# A two-helix binder on the helical face of RelE

The surface covered here is a mostly greasy patch on the bacterial toxin RelE, built from helices with a strand edge beside them. Leucines and aromatic rings form its middle, while lysines and a few acids ring it. RelE is the toxin half of a bacterial toxin-antitoxin pair. The binder is a 64-residue minibinder that lays two helices across this patch. Every structure and every binding outcome below is computed, not measured in a laboratory.

Target sequence, RelE: MRIFKYNKFSQFAKKHHLDDATLCKVVWEMEDGIIHADLGGGVFKQQVARKGQGKSGGYRVIVLYKISKLALFVHGFSKSDEDNISPAQEEKFKDLSRLYLGLSEKWLNKLAANKEFTEVRYDEKEK

Starting binder sequence: ESESETREERLRELMKEFRKFIEELARELEKGPGEDDRDFLSFLMDMTRKLLRMMEEELREERQ

Backbone model:
Amino acid sequence: MRIFKYNKFSQFAKKHHLDDATLCKVVWEMEDGIIHADLGGGVFKQQVARKGQGKSGGYRVIVLYKISKLALFVHGFSKSDEDNISPAQEEKFKDLSRLYLGLSEKWLNKLAANKEFTEVRYDEKEK
Amino acid sequence: ESESETREERLRELMKEFRKFIEELARELEKGPGEDDRDFLSFLMDMTRKLLRMMEEELREERQ
Repeated sequence: MRIFKYNKFSQFAKKHHLDDATLCKVVWEMEDGIIHADLGGGVFKQQVARKGQGKSGGYRVIVLYKISKLALFVHGFSKSDEDNISPAQEEKFKDLSRLYLGLSEKWLNKLAANKEFTEVRYDEKEK
Repeated sequence: ESESETREERLRELMKEFRKFIEELARELEKGPGEDDRDFLSFLMDMTRKLLRMMEEELREERQ
């Protein structure tokens, strides 16, 4: 299982104190079948709790996800923002998902090496 | 040899998909979307173009 953050998402995560351990937890829950919103085409909208609060009322993250293979964090927003993912944006995320979830390990390594993505260390011991 | 040709063909097909996506994003940008949608489309296009360029470089090196 490999987990990546796109550089723009990394900026969001830093701003809102969503550390890598928190992102790993999102992926572990998805691997266990805990899906909050399936947008189709490998695109998921998952809830992320604010530090010190429950999972409700925190943030939403868009994850391009293929079970036991790849999770790619591409977008985030807070629940209190008026931002919703428009139908047009959903279509583009599905198109993006098709392209990126099909990438080989070689190409994922090349992406990580050029800093467009940051790899999150995944540890299967933690659940 | 057969596996090498299959990998090159898959790479070319993937590159065609990336180009098609970039063209679609460019067409959406020409429609004059709002600022948020423009930023989103530009972000996707930049992300996709960079990977496409890396694929083109690899394919060119294999032919030499």

In the starting model, binder helix 1 places F18 and F21 over target L99, with L11 on target W107. Helix 2 sets F43 on target Y6 and K8, M47 among Y6, L96, Y100 and F117, and L51 on Y100 and L103. At the rim, binder K50 pairs with target E116, and binder E58 with target K106 and K110. This is the first parent sequence; each mutant is compared with the best sequence so far.

## Large side chains around W107, L99 and Y6

The first mutant is L11Y + F43W. In the parent sequence, L11 packs against target W107, and F43 lies on target Y6 and K8. Engineered into the parent sequence together, the two mutations are predicted to loosen binding to the target. The mutant's model is too uncertain to read new contacts from. Both side chains grow, so crowding is a plausible cause, but the pair doesn't show which one matters. The parent stays.

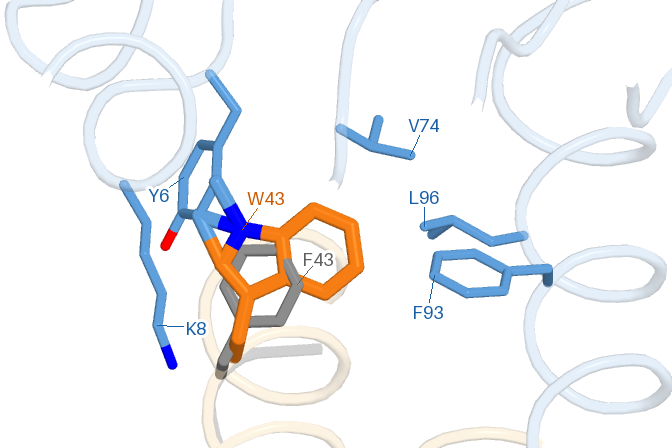
The F43W mutation with target residues Y6, K8, V74, F93 and L96; the old side chain is gray, the new one orange and the target blue. Dashes in these pictures mark polar contacts in a single prediction; the text follows the consensus of the predictions, so the two can differ.

The next mutant carries F21L alone. F21 rests on target D95, L96 and L99. Taken alone, the F21L variant may well bind the target less tightly than the parent sequence, by prediction. No reliable placement emerges for L21. Leucine is smaller and lacks the aromatic ring, so it probably fills this site less well. The parent is kept.

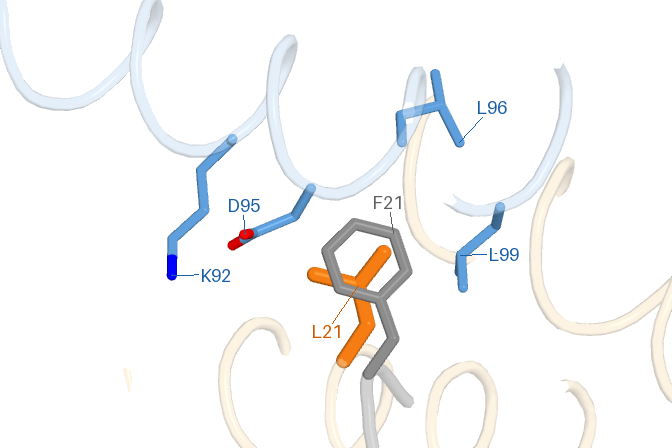
F21L beside target residues K92, D95, L96 and L99.

E28Y + M47W follows. E28 only grazes target K92, whereas M47 packs on target Y6, L96, Y100 and F117, and its backbone hydrogen-bonds to Y100. The short version for E28Y + M47W: likely worse binding, in the prediction. The contacts of Y28 and W47 can't be modelled with confidence. Tryptophan may be too bulky for the methionine site, though the loss of E28's negative charge near K92 could also contribute. The parent is unchanged.

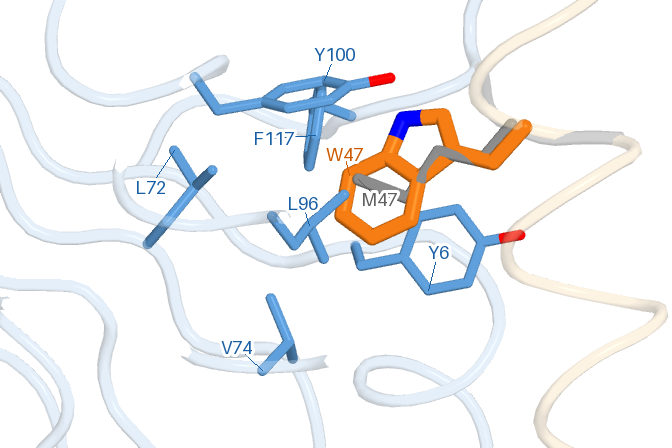
M47W and target residues Y6, L72, V74, L96, Y100 and F117.

## Position 43, beside Y6 and K8

F43Y keeps the ring and adds a hydroxyl where F43 packs on target Y6 and K8. Introduced into the binder, F43Y gives a predicted affinity that is conserved. Y43 holds both contacts, and its side chain gains a hydrogen bond to the backbone of target V74. The new bond may be offset by the cost of burying a polar group. With no predicted gain, F43 stays in the parent.

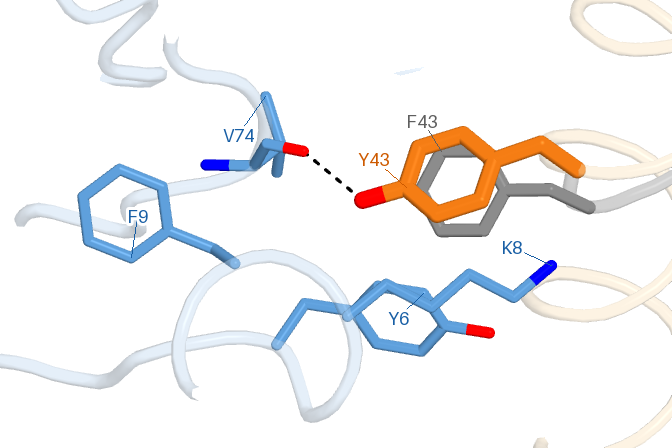
F43Y with target residues Y6, K8, F9 and V74.

E17L + F43K tests a different chemistry. E17 has only slight contact with target L99; F43 still packs on Y6 and K8. Engineered into the parent sequence, the pair is predicted to loosen binding to the target. Neither new side chain has a trustworthy position. Lysine at 43 would bring positive charge toward target K8, a likely source of repulsion, but E17L isn't separated from it. The parent stands.

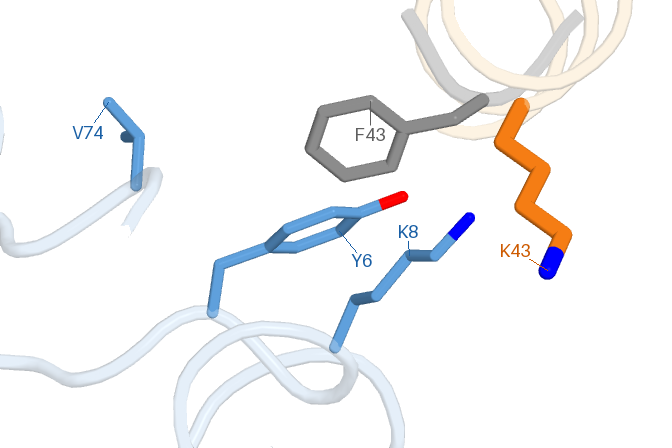
F43K near target residues Y6, K8 and V74.

## Position 21 and the basic end of the patch

F21L + E58Y changes both helices. F21 covers target D95, L96 and L99, while E58 packs on target K106 and W107 and forms salt bridges with K106 and K110. Taken together, these mutations may well make the binder hold the target less tightly than the parent sequence, the model suggests. The new interface can't be resolved. F21L alone already gives a predicted loss; replacing an acid that faces two lysines with neutral tyrosine may add to it, but this pair can't prove that. The parent is retained.

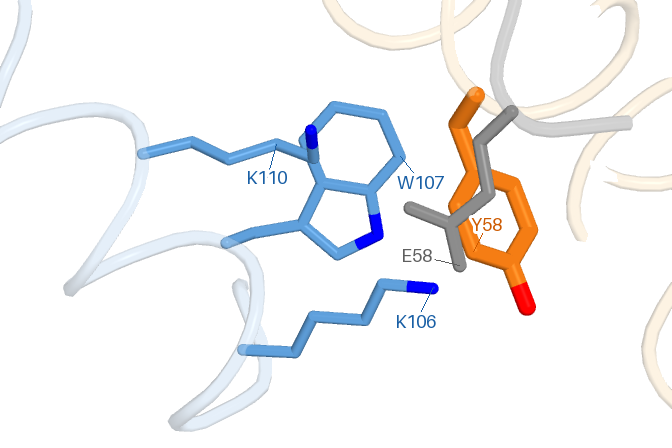
E58Y with target residues K106, W107 and K110.

F21L + M54V returns to position 21. M54 packs on target W107, K110 and N114, and F21 has the contacts just described. The short version for F21L + M54V: likely worse binding, as predicted. Again, the modelled placement is too doubtful to list contacts. The loss of F21's ring is a sufficient explanation; whether the shorter valine also hurts remains open. Nothing is carried forward.

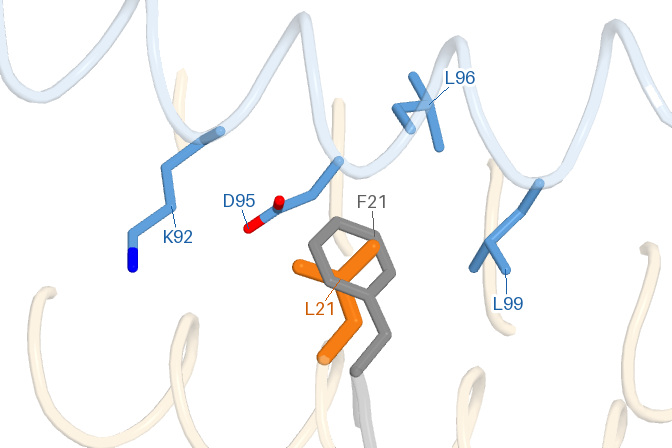
F21L, from the F21L + M54V mutant, with target residues K92, D95, L96 and L99.

## The acidic spots, D95 and E116

E24N removes a negative charge that sits near target D95, a like-charged neighbour. Introduced into the binder, E24N gives a predicted affinity that is conserved. N24 makes no lasting contact with the target. Elsewhere, F18 gains target Y100, M54 loses W107, and binder R7 comes near like-charged K106. Relief at D95 may be balanced by these shifts. E24 remains in the parent.

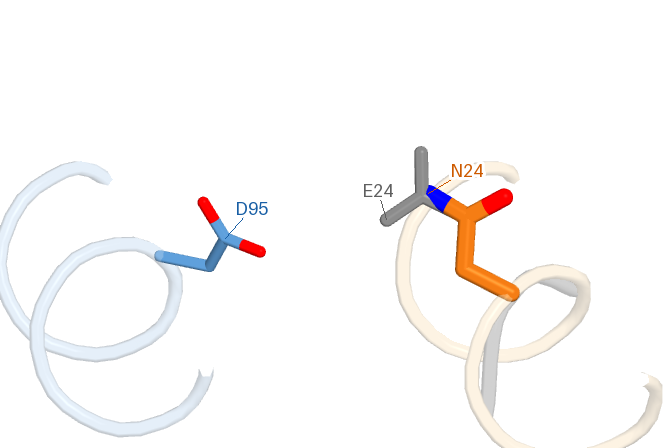
E24N and target residue D95.

K50G removes a whole side chain, one that packs on target E116 and forms a salt bridge with it. Taken alone, the K50G variant may well bind the target more tightly than the parent sequence, according to the prediction. G50 has only marginal contact with target N114, while M47 adds packing on L72. The contacts don't explain the gain, since a salt bridge disappears and little replaces it. K50G is carried forward and becomes the parent sequence.

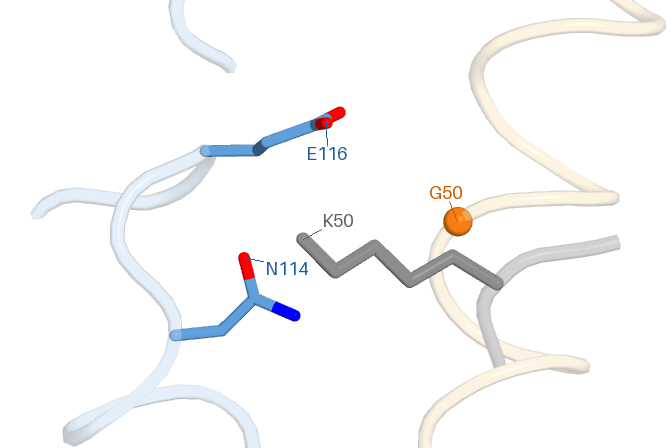
K50G beside target residues N114 and E116.

## Position 18, over L99

F18Y adds a hydroxyl to a ring that packs on target L99. Engineered into the new parent, the mutation is predicted to loosen binding to the target by a large margin. Y18 still packs on L99, and its side chain hydrogen-bonds to the L99 backbone. L44 gains target L96, but M47 loses L72, and L51 loses W107 and L111. A polar group in this greasy site probably costs more than its hydrogen bond returns. The parent keeps F18.

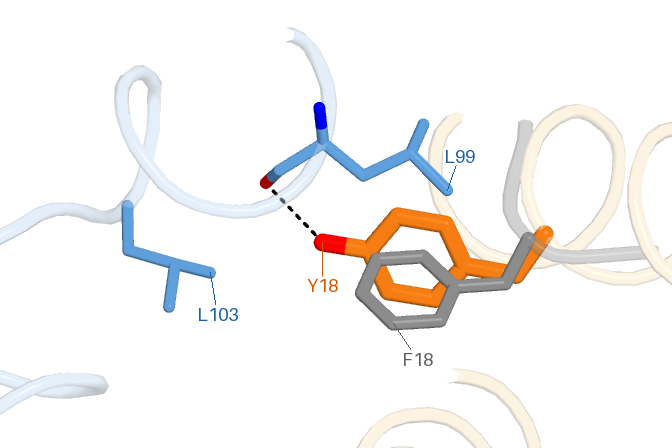
F18Y with target residues L99 and L103.

## Helix 2, from Q89 to E116

D37Y + G50N alters two lightly used positions: D37 scarcely meets target Q89, and G50 scarcely meets N114. The short version for D37Y + G50N: likely much better binding, in the prediction. Y37 packs on target A88 and Q89, and N50 packs on E116 and hydrogen-bonds to it. F18 gains Y100, L44 gains L96, and D46 forms a salt bridge with K8; F43 loses F93, and M47 loses L72 and F117. The added packing and polar pairing plausibly help, though the two mutations can't be credited separately. Both enter the parent sequence.

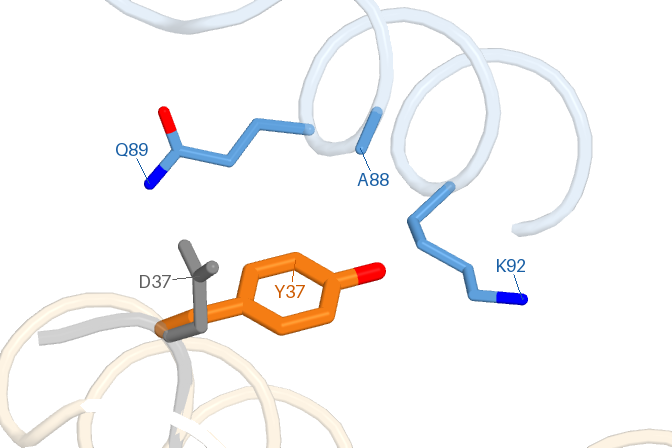
D37Y with target residues A88, Q89 and K92.

F40T + L51V trims two hydrophobic side chains. F40 packs on target Q89, K92 and F93; L51 packs on Y100, L103, W107 and L111. Introduced into the binder, F40T + L51V gives a predicted affinity that is compromised. T40 hydrogen-bonds to Q89 but loses K92, and V51 keeps only Y100 and L111. Several neighbours shift too, and E28 loses its salt bridge with K92. Reduced hydrophobic coverage is the likely reason, with the two shares unknown. The parent stays.

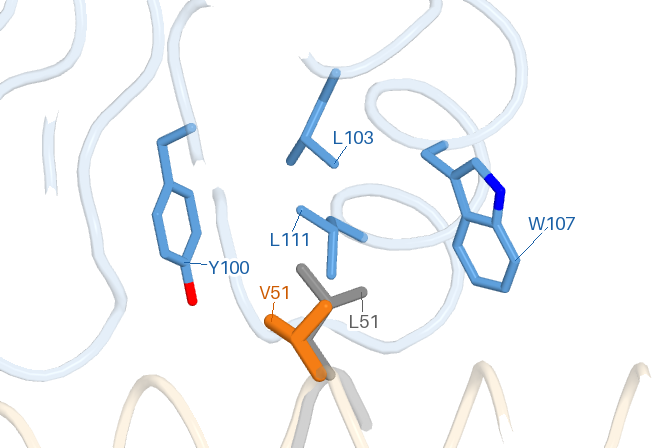
L51V and target residues Y100, L103, W107 and L111.

## The Y100 centre and the helix 1 phenylalanines

F43Y + M47E acts at two neighbouring sites. F43 packs on target Y6 and K8; M47 now packs on Y6, V74, L96 and Y100, with its backbone hydrogen-bonded to Y100. Taken together, the mutations may well leave the binder holding the target far less tightly than the parent sequence, by prediction. Y43 keeps its packing and its side chain bonds to the K8 backbone, but E47 loses M47's contacts and sits near like-charged E116. D46 also loses its salt bridge with K8. Charge at 47 is the likelier problem, as F43Y alone was predicted neutral in the starting sequence. The parent is unchanged.

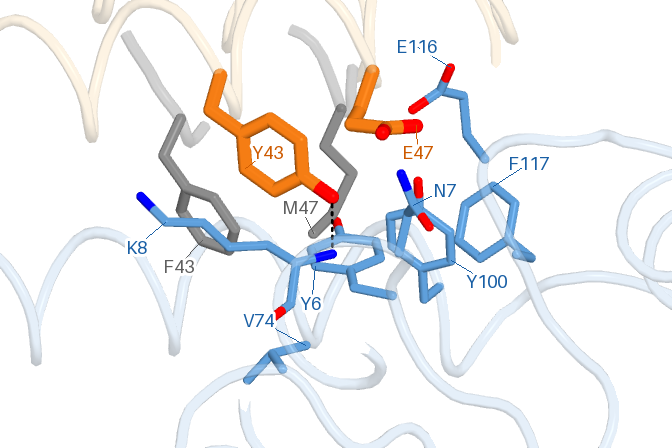
M47E and F43Y with target residues Y6, N7, K8, V74, Y100, E116 and F117.

F18T + E28T shortens two helix 1 side chains. F18 packs on target L99 and Y100, and E28 forms a salt bridge with K92. Engineered into the parent sequence, the pair is predicted to loosen binding to the target greatly. T18 hardly reaches L99, and T28 packs on K92 without the charge pairing; E24 loses its own salt bridge with K92. Lost aromatic bulk and lost charge are both plausible causes. F18 and E28 stay.

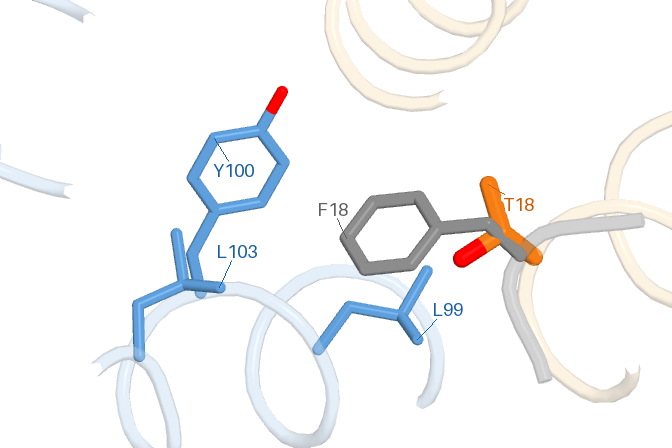
F18T with target residues L99, Y100 and L103.

F21W enlarges the ring that packs on target D95 and L99. The short version for F21W: likely much worse binding, as modelled. W21 packs on D95, L96 and L99 and hydrogen-bonds to D95, yet E24 and E28 lose their salt bridges with K92, and D46 loses the one with K8. The larger ring may disturb the surrounding fit. F21 is retained.

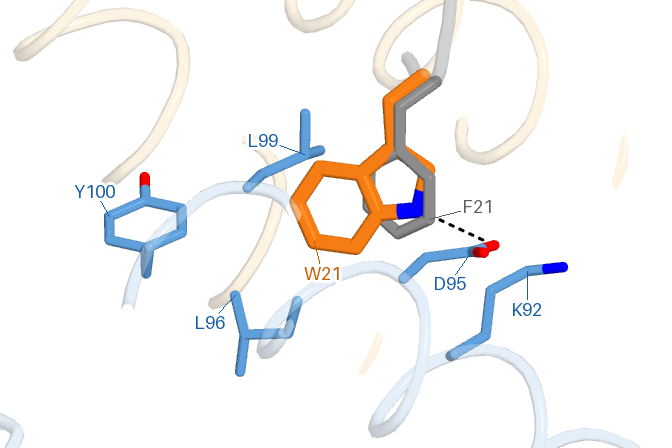
F21W beside target residues K92, D95, L96, L99 and Y100.

F40Y + M47A joins a hydroxyl at one site to a truncation at another. F40 covers target Q89, K92 and F93, and M47 holds Y6, V74, L96 and Y100. Introduced into the binder, F40Y + M47A gives a predicted affinity that is severely compromised. The resulting contacts can't be modelled reliably. Alanine is probably too small to fill the methionine site, but F40Y isn't excluded as a cause. The parent remains.

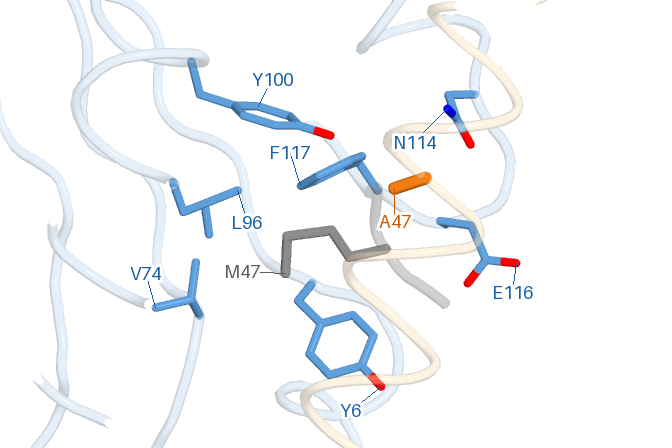
M47A with target residues Y6, V74, L96, Y100, N114, E116 and F117.

## The whole interface

The best predicted sequence is the D37Y + G50N mutant, which differs from the start by D37Y and K50N. Its predicted affinity is far better than the starting binder's.

Final binder sequence: ESESETREERLRELMKEFRKFIEELARELEKGPGEDYRDFLSFLMDMTRNLLRMMEEELREERQ

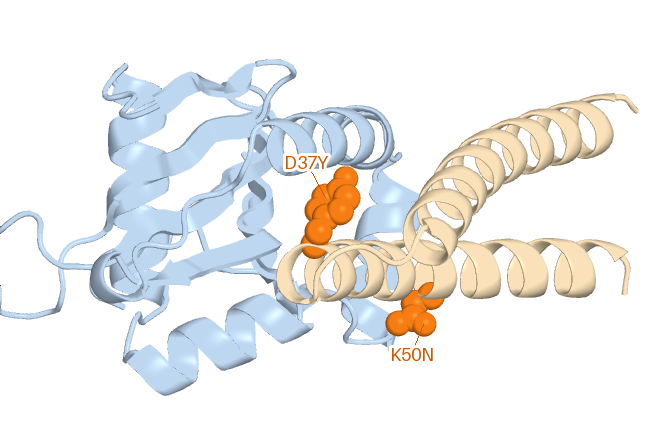
The whole complex, with the target pale blue, the binder pale orange and the side chains that differ from the start shown as orange spheres.

## What this target wants from a binder

The predictions favor phenylalanine at binder positions 18 and 21, over target L99. At 21, both smaller leucine and larger tryptophan lose; at 18, an added hydroxyl loses heavily. Position 43 accepts phenylalanine or tyrosine beside Y6 and K8, while tryptophan and lysine are doubtful, having been tried only in pairs.

Methionine is favored at 47, in the Y6, L96 and Y100 pocket. Large, charged and very small replacements all accompany losses, though never in isolation. Hydrophobic F40 and L51 also look worth keeping, with the same caution.

At the rim, charge should suit its neighbour: acids at 28 and 58 face target lysines, although neither was tested alone. Position 50 shows that a salt bridge isn't always worth keeping: glycine is predicted to beat lysine there, and asparagine does well alongside Y37. Above all, the predictions advise against putting polar groups into the greasy centre merely to gain a hydrogen bond.